Designing a minibinder against cyclic pyranopterin monophosphate synthase

The target is bacterial cyclic pyranopterin monophosphate synthase.

Target sequence: MSRIKLSHFNKQGQARMVDISQKLRTRRIAIAVGTVFMSQSTLRLIEGNQLEKGNLWEVARLAGIMAAKKTPELIPMCHPILLGNIDVDFSVLTPANKERAEVQIKASVTAAGQTGVEMEAMTAVSIAALTLYDMCKAVDKGISVGEISLTFKSGGKSGTYKRGVLP

Starting binder sequence: QLTRSQRRLIRLVEDALYDLAREDGYDESELTRPRRRRVGDAIIVALRDRDGDVVHAFVIRFSPSGASITYLGPRRR

The predicted pose of the binder on its target:
């Protein structure tokens, strides 16, 4: 039937984990992005502290990787899945105004499994962003986290999704 | 040798290896201590089970401008 079924609800509308015991294992990939806004001086502090106090980018990267692995503990109804590669990358975007820096966080997660890894990618971006906030909040209380979204997924029964591309 | 900042990053990675193994269902008695191995400009930090199989590993590369960390997924024997 063509109706889209909400996978986390039973016939009585109660929330339940999806039963995936009979699904085939397939190669899965998901990519999520998010943004963090900060002052230019805060960005310089992050870029300037790599050798003395630890690399703030790498601490946030590690936090995002760990969060992807811990997603079933954080997001109710997510199945544990054996993850392959987890990459978390940071890009400094050129802002339209000179007062604020924009940092993009991109997470790419792969797995071979019975369910997708969209939540792992989204969680990785989210926690990396919060980690940047936490490490810099003493010097920049104005840090904000912007949009966090899935930009790409492939594998599984539902096929490929790519944000901003119509079928 | 390694700076204070570099040693701190390595210890954070070692703690992360134990956390990852716990998430996979390993008991501490099934694991050995993390091992560090230098390969060129990189340090491989790996956690192994009692049979010697790699459970999780990271590669840490240091350069004059900073560090990078690459997570290696679970490996087959």
């Amino acid at each position: 039937m063509s109706r889209i079924k909400l996978s986390h609800f039973n016939k009585q509308g109660q929330a339940r984990m999806v039963d995936i015991s009979q699904k085939l294992r397939t190669r899965r990939i998901a990519i999520a992005v998010g943004t963090v806004f900060m002052s230019q001086s805060t960005l310089r502090l992050i870029e300037g502290n790599q050798l003395e106090k630890g690399n703030l980018w790498e601490v946030a990267r590690l936090a995002g990787i760990m969060a992807a692995k811990k997603t079933p503990e954080l997001i109710p109804m997510c199945h544990p899945i054996l993850l392959g590669n987890i990459d978390v990358d940071f890009s400094v975007l050129t802002p339209a105004n000179k007062e604020r820096a924009e940092v993009q966080i991109k997470a790419s997660v792969t797995a071979a499994g019975q369910t997708g890894v969209e939540m792992e990618a989204m969680t990785a971006v989210s926690i990396a962003a919060l980690t940047l906030y936490d490490m810099c909040k003493a010097v920049d209380k104005g840090i904000s986290v912007g949009e966090i979204s899935l930009t790409f997924k492939s594998g599984g029964k539902s096929g490929t999704y790519k944000r901003g591309v119509l079928p | 040798q390694l700076t204070r900042s570099q040693r701190r990053l390595i210890r954070l990675v070692e703690d992360a290896l134990y956390d990852l193994a716990r998430e996979d269902g390993y008991d501490e008695s099934e694991l050995t201590r993390p091992r560090r191995r230098r390969v060129g400009d990189a340090i491989i930090v790996a956690l192994r089970d009692r049979d010697g199989d790699v459970v999780h590993a990271f590669v840490i590369r240091f350069s004059p401008s900073g560090a990078s960390i690459t997570y290696l997924g679970p490996r087959r024997r």

All structures and binding effects here are computational predictions, not experimental measurements.

The first design makes two swaps in the binder's first helix, L20H and D24N. Taken together, they are predicted to disfavor binding. A hydrophobic leucine becomes a polar ring, and an aspartate loses its charge. Neither this design nor its parent, the starting binder, has a reliable position on the target, so contacts cannot explain the result.

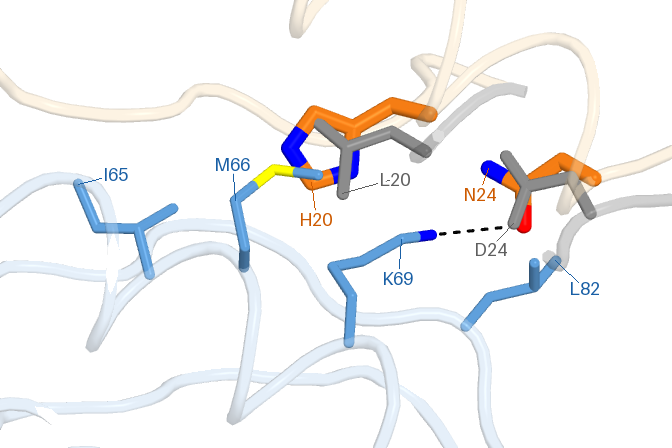
L20H and D24N with target I65, M66, K69 and L82, showing old side chains in gray, new ones in orange and target residues in blue. Throughout, dashed lines are the polar contacts of just the one model drawn; only those that persist from model to model count as bonds in the text.

The L9W variant looks, in the model, like a worse binder than the parent. Tryptophan adds a bulky ring to the first helix, but with the placement uncertain, crowding is only a guess.

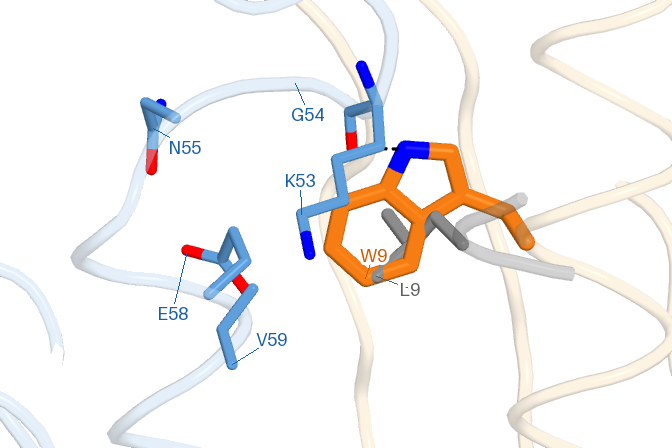
L9W with target N55, E58 and V59.

With F58L and Y71T, predicted target engagement is reduced relative to the parent. The binder's third and fourth strands each lose an aromatic ring. That may cost packing surface, though neither swap can be blamed individually.

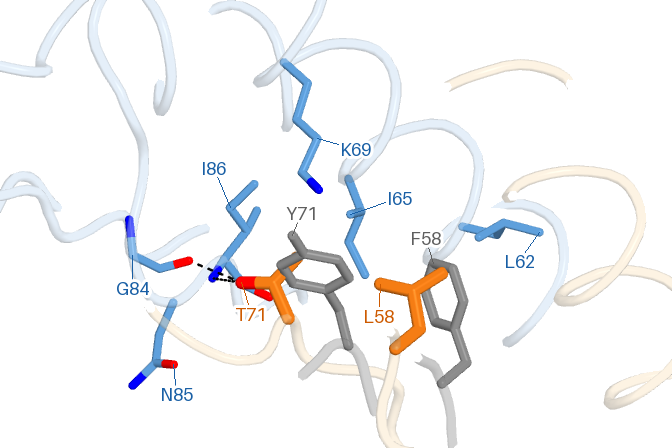
F58L and Y71T with target L62, I65, K69 and I86.

In this model, S5Y with Y71M appears to leave the binder worse at binding the target. The first helix gains a tyrosine, while the fourth strand trades one for a flexible methionine. There are no dependable contacts to say why.

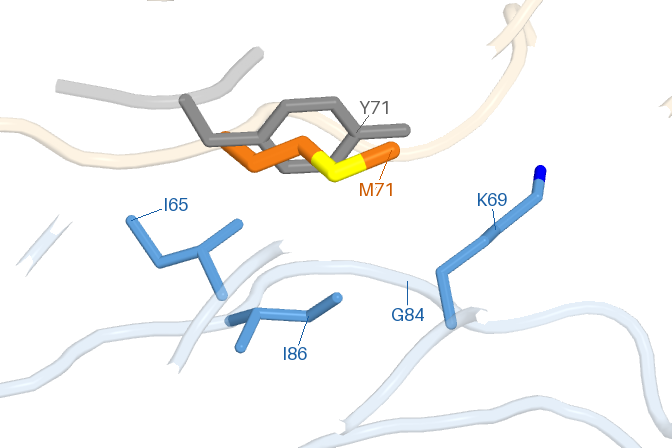
Y71M with target I65, K69, G84 and I86.

Carrying S68E, the modelled complex appears less stable than the parent's. The swap puts a longer, negatively charged side chain on the fourth strand, and where the binder sits remains unresolved.

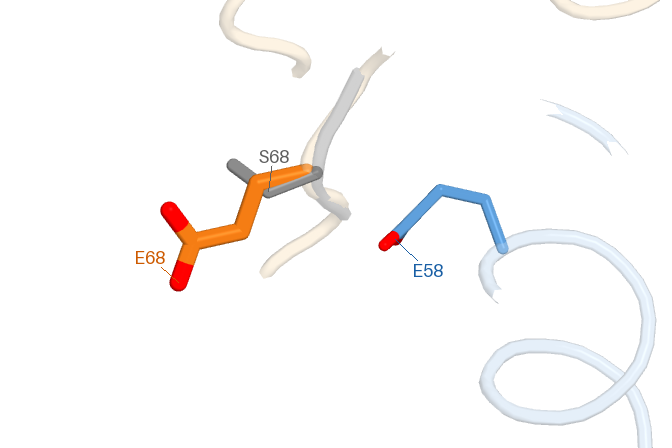
S68E with target E58, the old binder laid onto the new pose.

Taken on its own, A16K is predicted to disfavor binding. A small alanine in the first helix becomes a long, charged lysine, which may be hard to accommodate, although no trustworthy pose confirms this. The starting binder is still the parent.

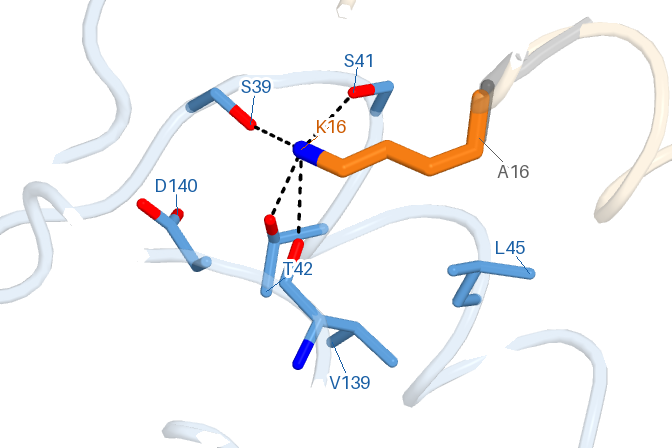
A16K with target S41, T42, L45 and D140, the old binder laid onto the new pose.

The E23V variant looks like a better binder than the parent in the prediction. The binder now has a credible pose, with V23 of its first helix resting against target K70. Lysine has a hydrocarbon stem beneath its charged tip, which suits valine. Removing the glutamate may also avoid repulsion from target E73. This design becomes the parent.

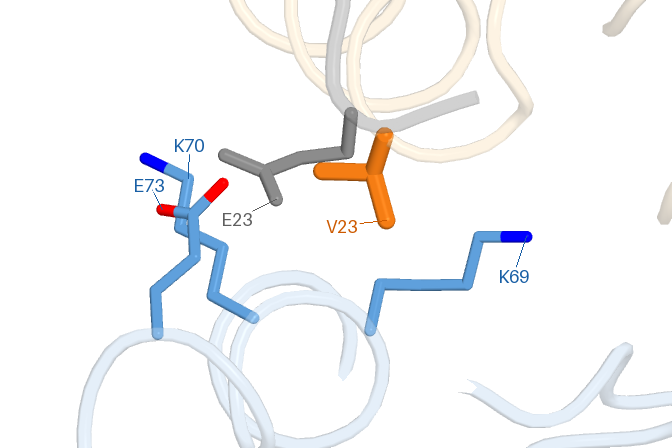
E23V with target K69, K70 and E73.

With S68T, computed engagement is comparable to the parent's. Serine and threonine both only graze target E58, so the extra methyl group seems to add little. The swap is not kept.

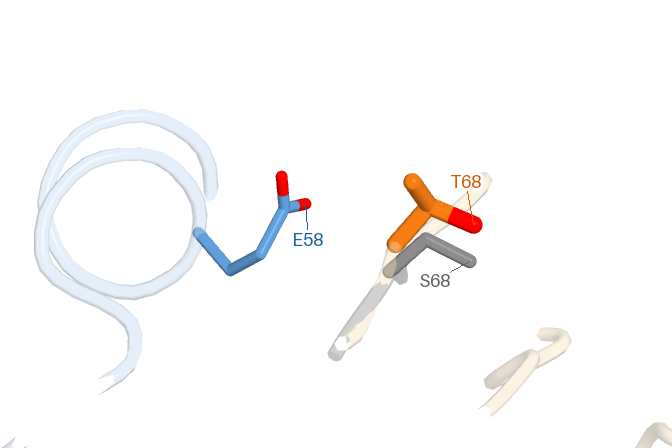
S68T with target E58.

In this model, D24A appears to leave the binder far worse at binding. In the parent, binder D24 forms a salt bridge with target K69. Alanine cannot supply that charge, and the pose becomes uncertain again, suggesting that pairing with this lysine helps anchor the binder. The parent keeps D24.

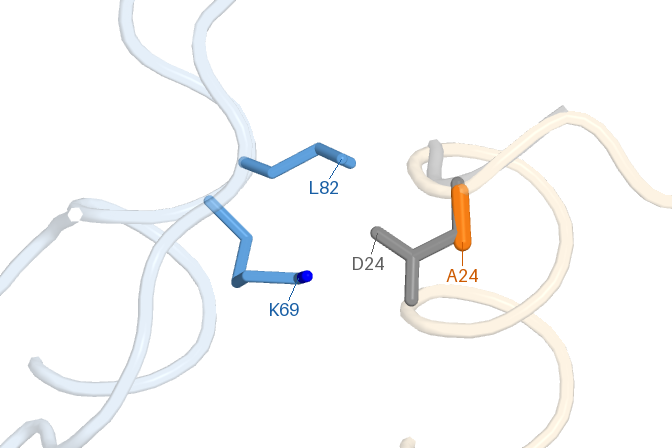
D24A with target K69 and L82, the variant laid onto the earlier design's pose.

Carrying V23S and H56D, the predicted complex appears far more stable than the parent's. Binder S23 still lies against target K70, and it adds a hydrogen bond to target E73. On the third strand, H56 only brushes target K69, whereas D56 forms a salt bridge with it.

The pose shifts too. Binder L20 now meets target K70, and binder Y71 both packs against target K69 and hydrogen-bonds to it. Binder R22 loses its salt bridge to target E73 but escapes the like charge of target K70, and binder D24 gives up its bridge to target K69. That lysine thus changes partners, from the binder's helix to its sheet. The gain cannot be divided between the swaps, and both pass into the new parent.

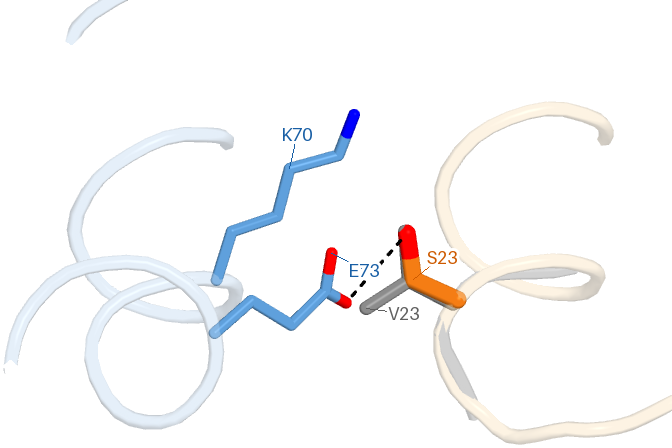
V23S with target K70 and E73, the old binder laid onto the new pose.

Taken on its own, D56Q is predicted to disfavor binding strongly. Neutral glutamine cannot keep the salt bridge and hardly reaches target K69. As the binder moves, its L20 and S23 leave target K70, and its Y71 loses the hydrogen bond to target K69. Binder D24 regains its bridge to that lysine, S23 settles against it, and binder I69 meets target L62, but these apparently do not compensate. Polarity without charge seems insufficient at position 56.

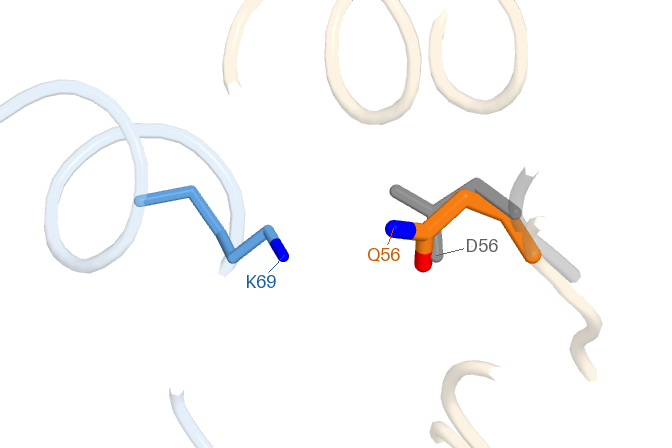
D56Q with target K69.

The variant with S5D and S68T looks like neither a better nor a worse binder than the parent in the model. Binder S5 hydrogen-bonds to target N55, while D5 only skims target N49, K53 and N55. Position 68 stays in marginal contact with target E58, despite a shift in pose. Neither swap is carried forward.

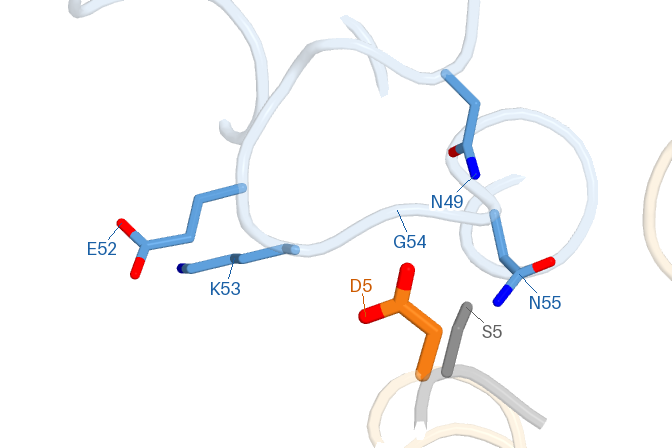
S5D with target N49, K53 and N55.

With S68T alone on this parent, predicted engagement is again comparable. The pose moves, but threonine makes no more of target E58 than serine does, as expected for a residue at the interface's edge.

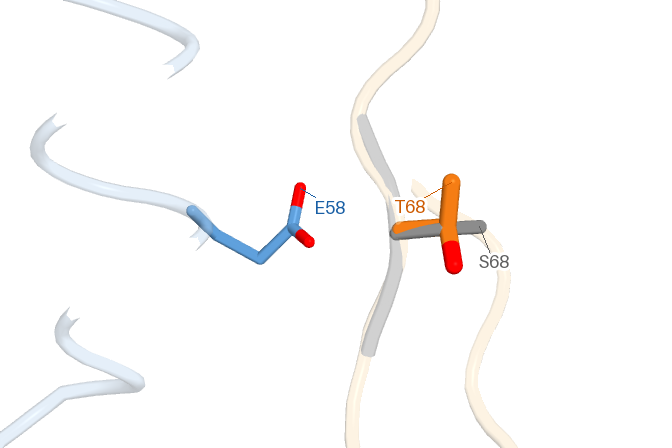
S68T with target E58, the old binder laid onto the new pose.

In this model, S5D alone appears to leave the binder no better or worse at binding. The hydrogen bond to target N55 gives way to glancing contacts with target N49 and E52 through N55. That bond is probably worth little, perhaps because water can replace it. The parent stands.

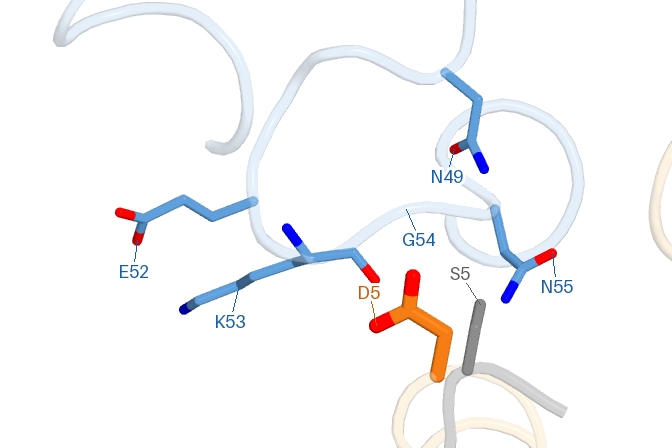
S5D with target N49, E52, K53, G54 and N55.

Carrying S65R, the computed complex appears about as stable as the parent's. S65, in a binder loop, lightly touches target Q50, and arginine finds no lasting partner. With little apparently lost or gained, the swap is dropped.

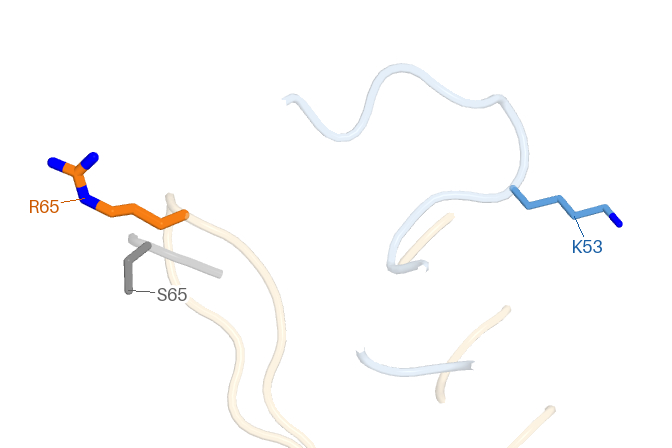
S65R with target K53.

Taken on its own, A16M is predicted to weaken binding greatly. Both side chains sit against target L62 and M66, but with methionine the pose shifts. Binder D19 loses its packing on target M66 and its salt bridge to target K70, while binder I69 picks up target L62. Alanine probably lets the helices approach closely, so even a chemically compatible side chain can be too large. The earlier lysine result is consistent with this, though its pose is uncertain.

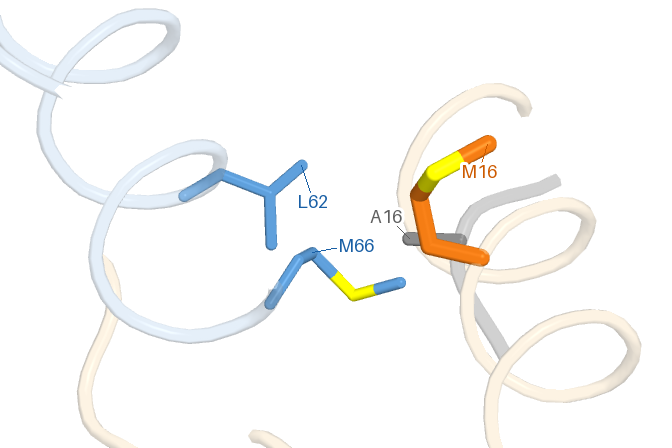
A16M with target L62 and M66.

The D56W variant looks, by prediction, like a far worse binder than the parent. Tryptophan lies against target K69 but cannot pair with its charge. In the altered pose, binder Y71 loses both its packing and its hydrogen bond to that lysine, and binder L20 leaves target K70. Together with D56Q, this points to the negative charge as the useful feature.

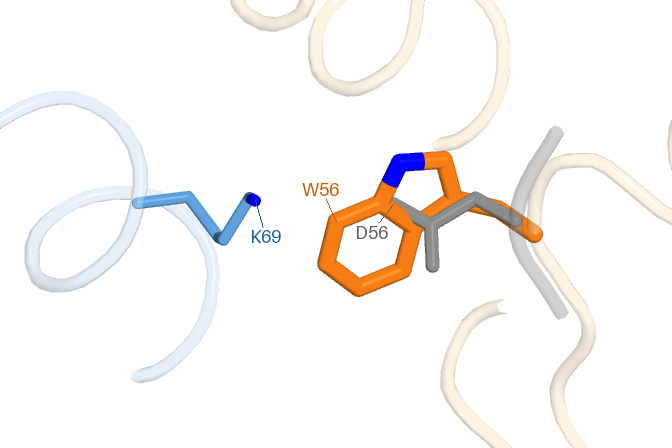
D56W with target K69.

With I69P, modelled engagement is sharply reduced relative to the parent. Binder I69, on the fourth strand, packs against target E58 and makes a backbone hydrogen bond to it. P69 loses both and contacts target R61 instead. Proline lacks a backbone NH and fits strands poorly, which may explain the rearrangement: binder V13 gains target L62, but binder L20 loses target M66 and binder S23 loses target K70. The swap is not kept.

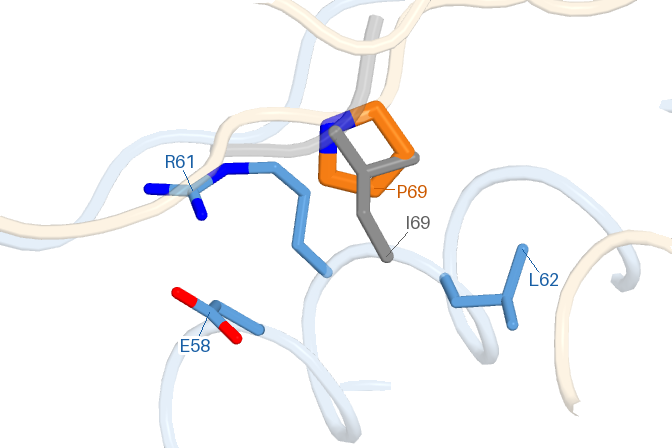
I69P with target E58, R61 and L62.

The best design overall is the one made by V23S and H56D, which differs from the start by E23S and H56D. It is predicted to bind far better than the starting binder, with a confidently modelled interface.

Final binder sequence: QLTRSQRRLIRLVEDALYDLARSDGYDESELTRPRRRRVGDAIIVALRDRDGDVVDAFVIRFSPSGASITYLGPRRR

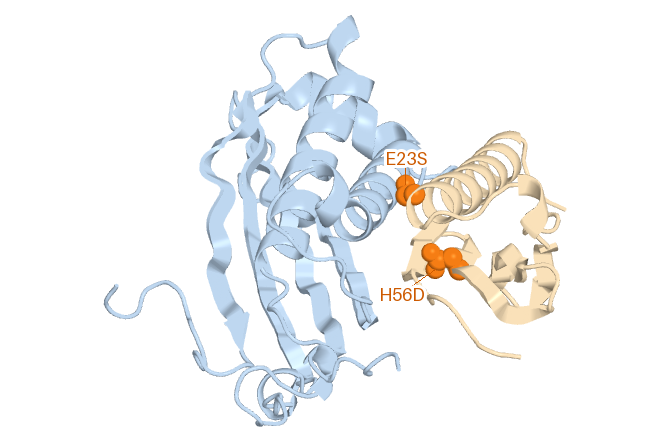
The final complex, with the target pale blue, the binder pale orange and the side chains that differ from the start as orange spheres.

The predictions favor a binder that covers the hydrophobic L62, I65 and M66 of a target helix while pairing with the charged residues beside them. On the binder's first helix, that means a small A16 against target L62 and M66, a hydrophobic L20 against target M66, K69 and K70, and an acidic D19 bridging to target K70. A small hydrogen-bonding S23 suits target E73, though its contribution is not isolated, and binder L9 rests on target E58.

On the sheet, the predictions favor an acidic D56 facing target K69. Aromatic F58 covers target L62 and I65, aromatic Y71 spans target I65, K69 and I86, and binder I69 holds target E58 through packing and a backbone hydrogen bond. Binder positions 5, 65 and 68 tolerate some swaps but show no gain. The models argue most strongly against bulk at 16, proline at 69, and removing the acidic partner of target K69.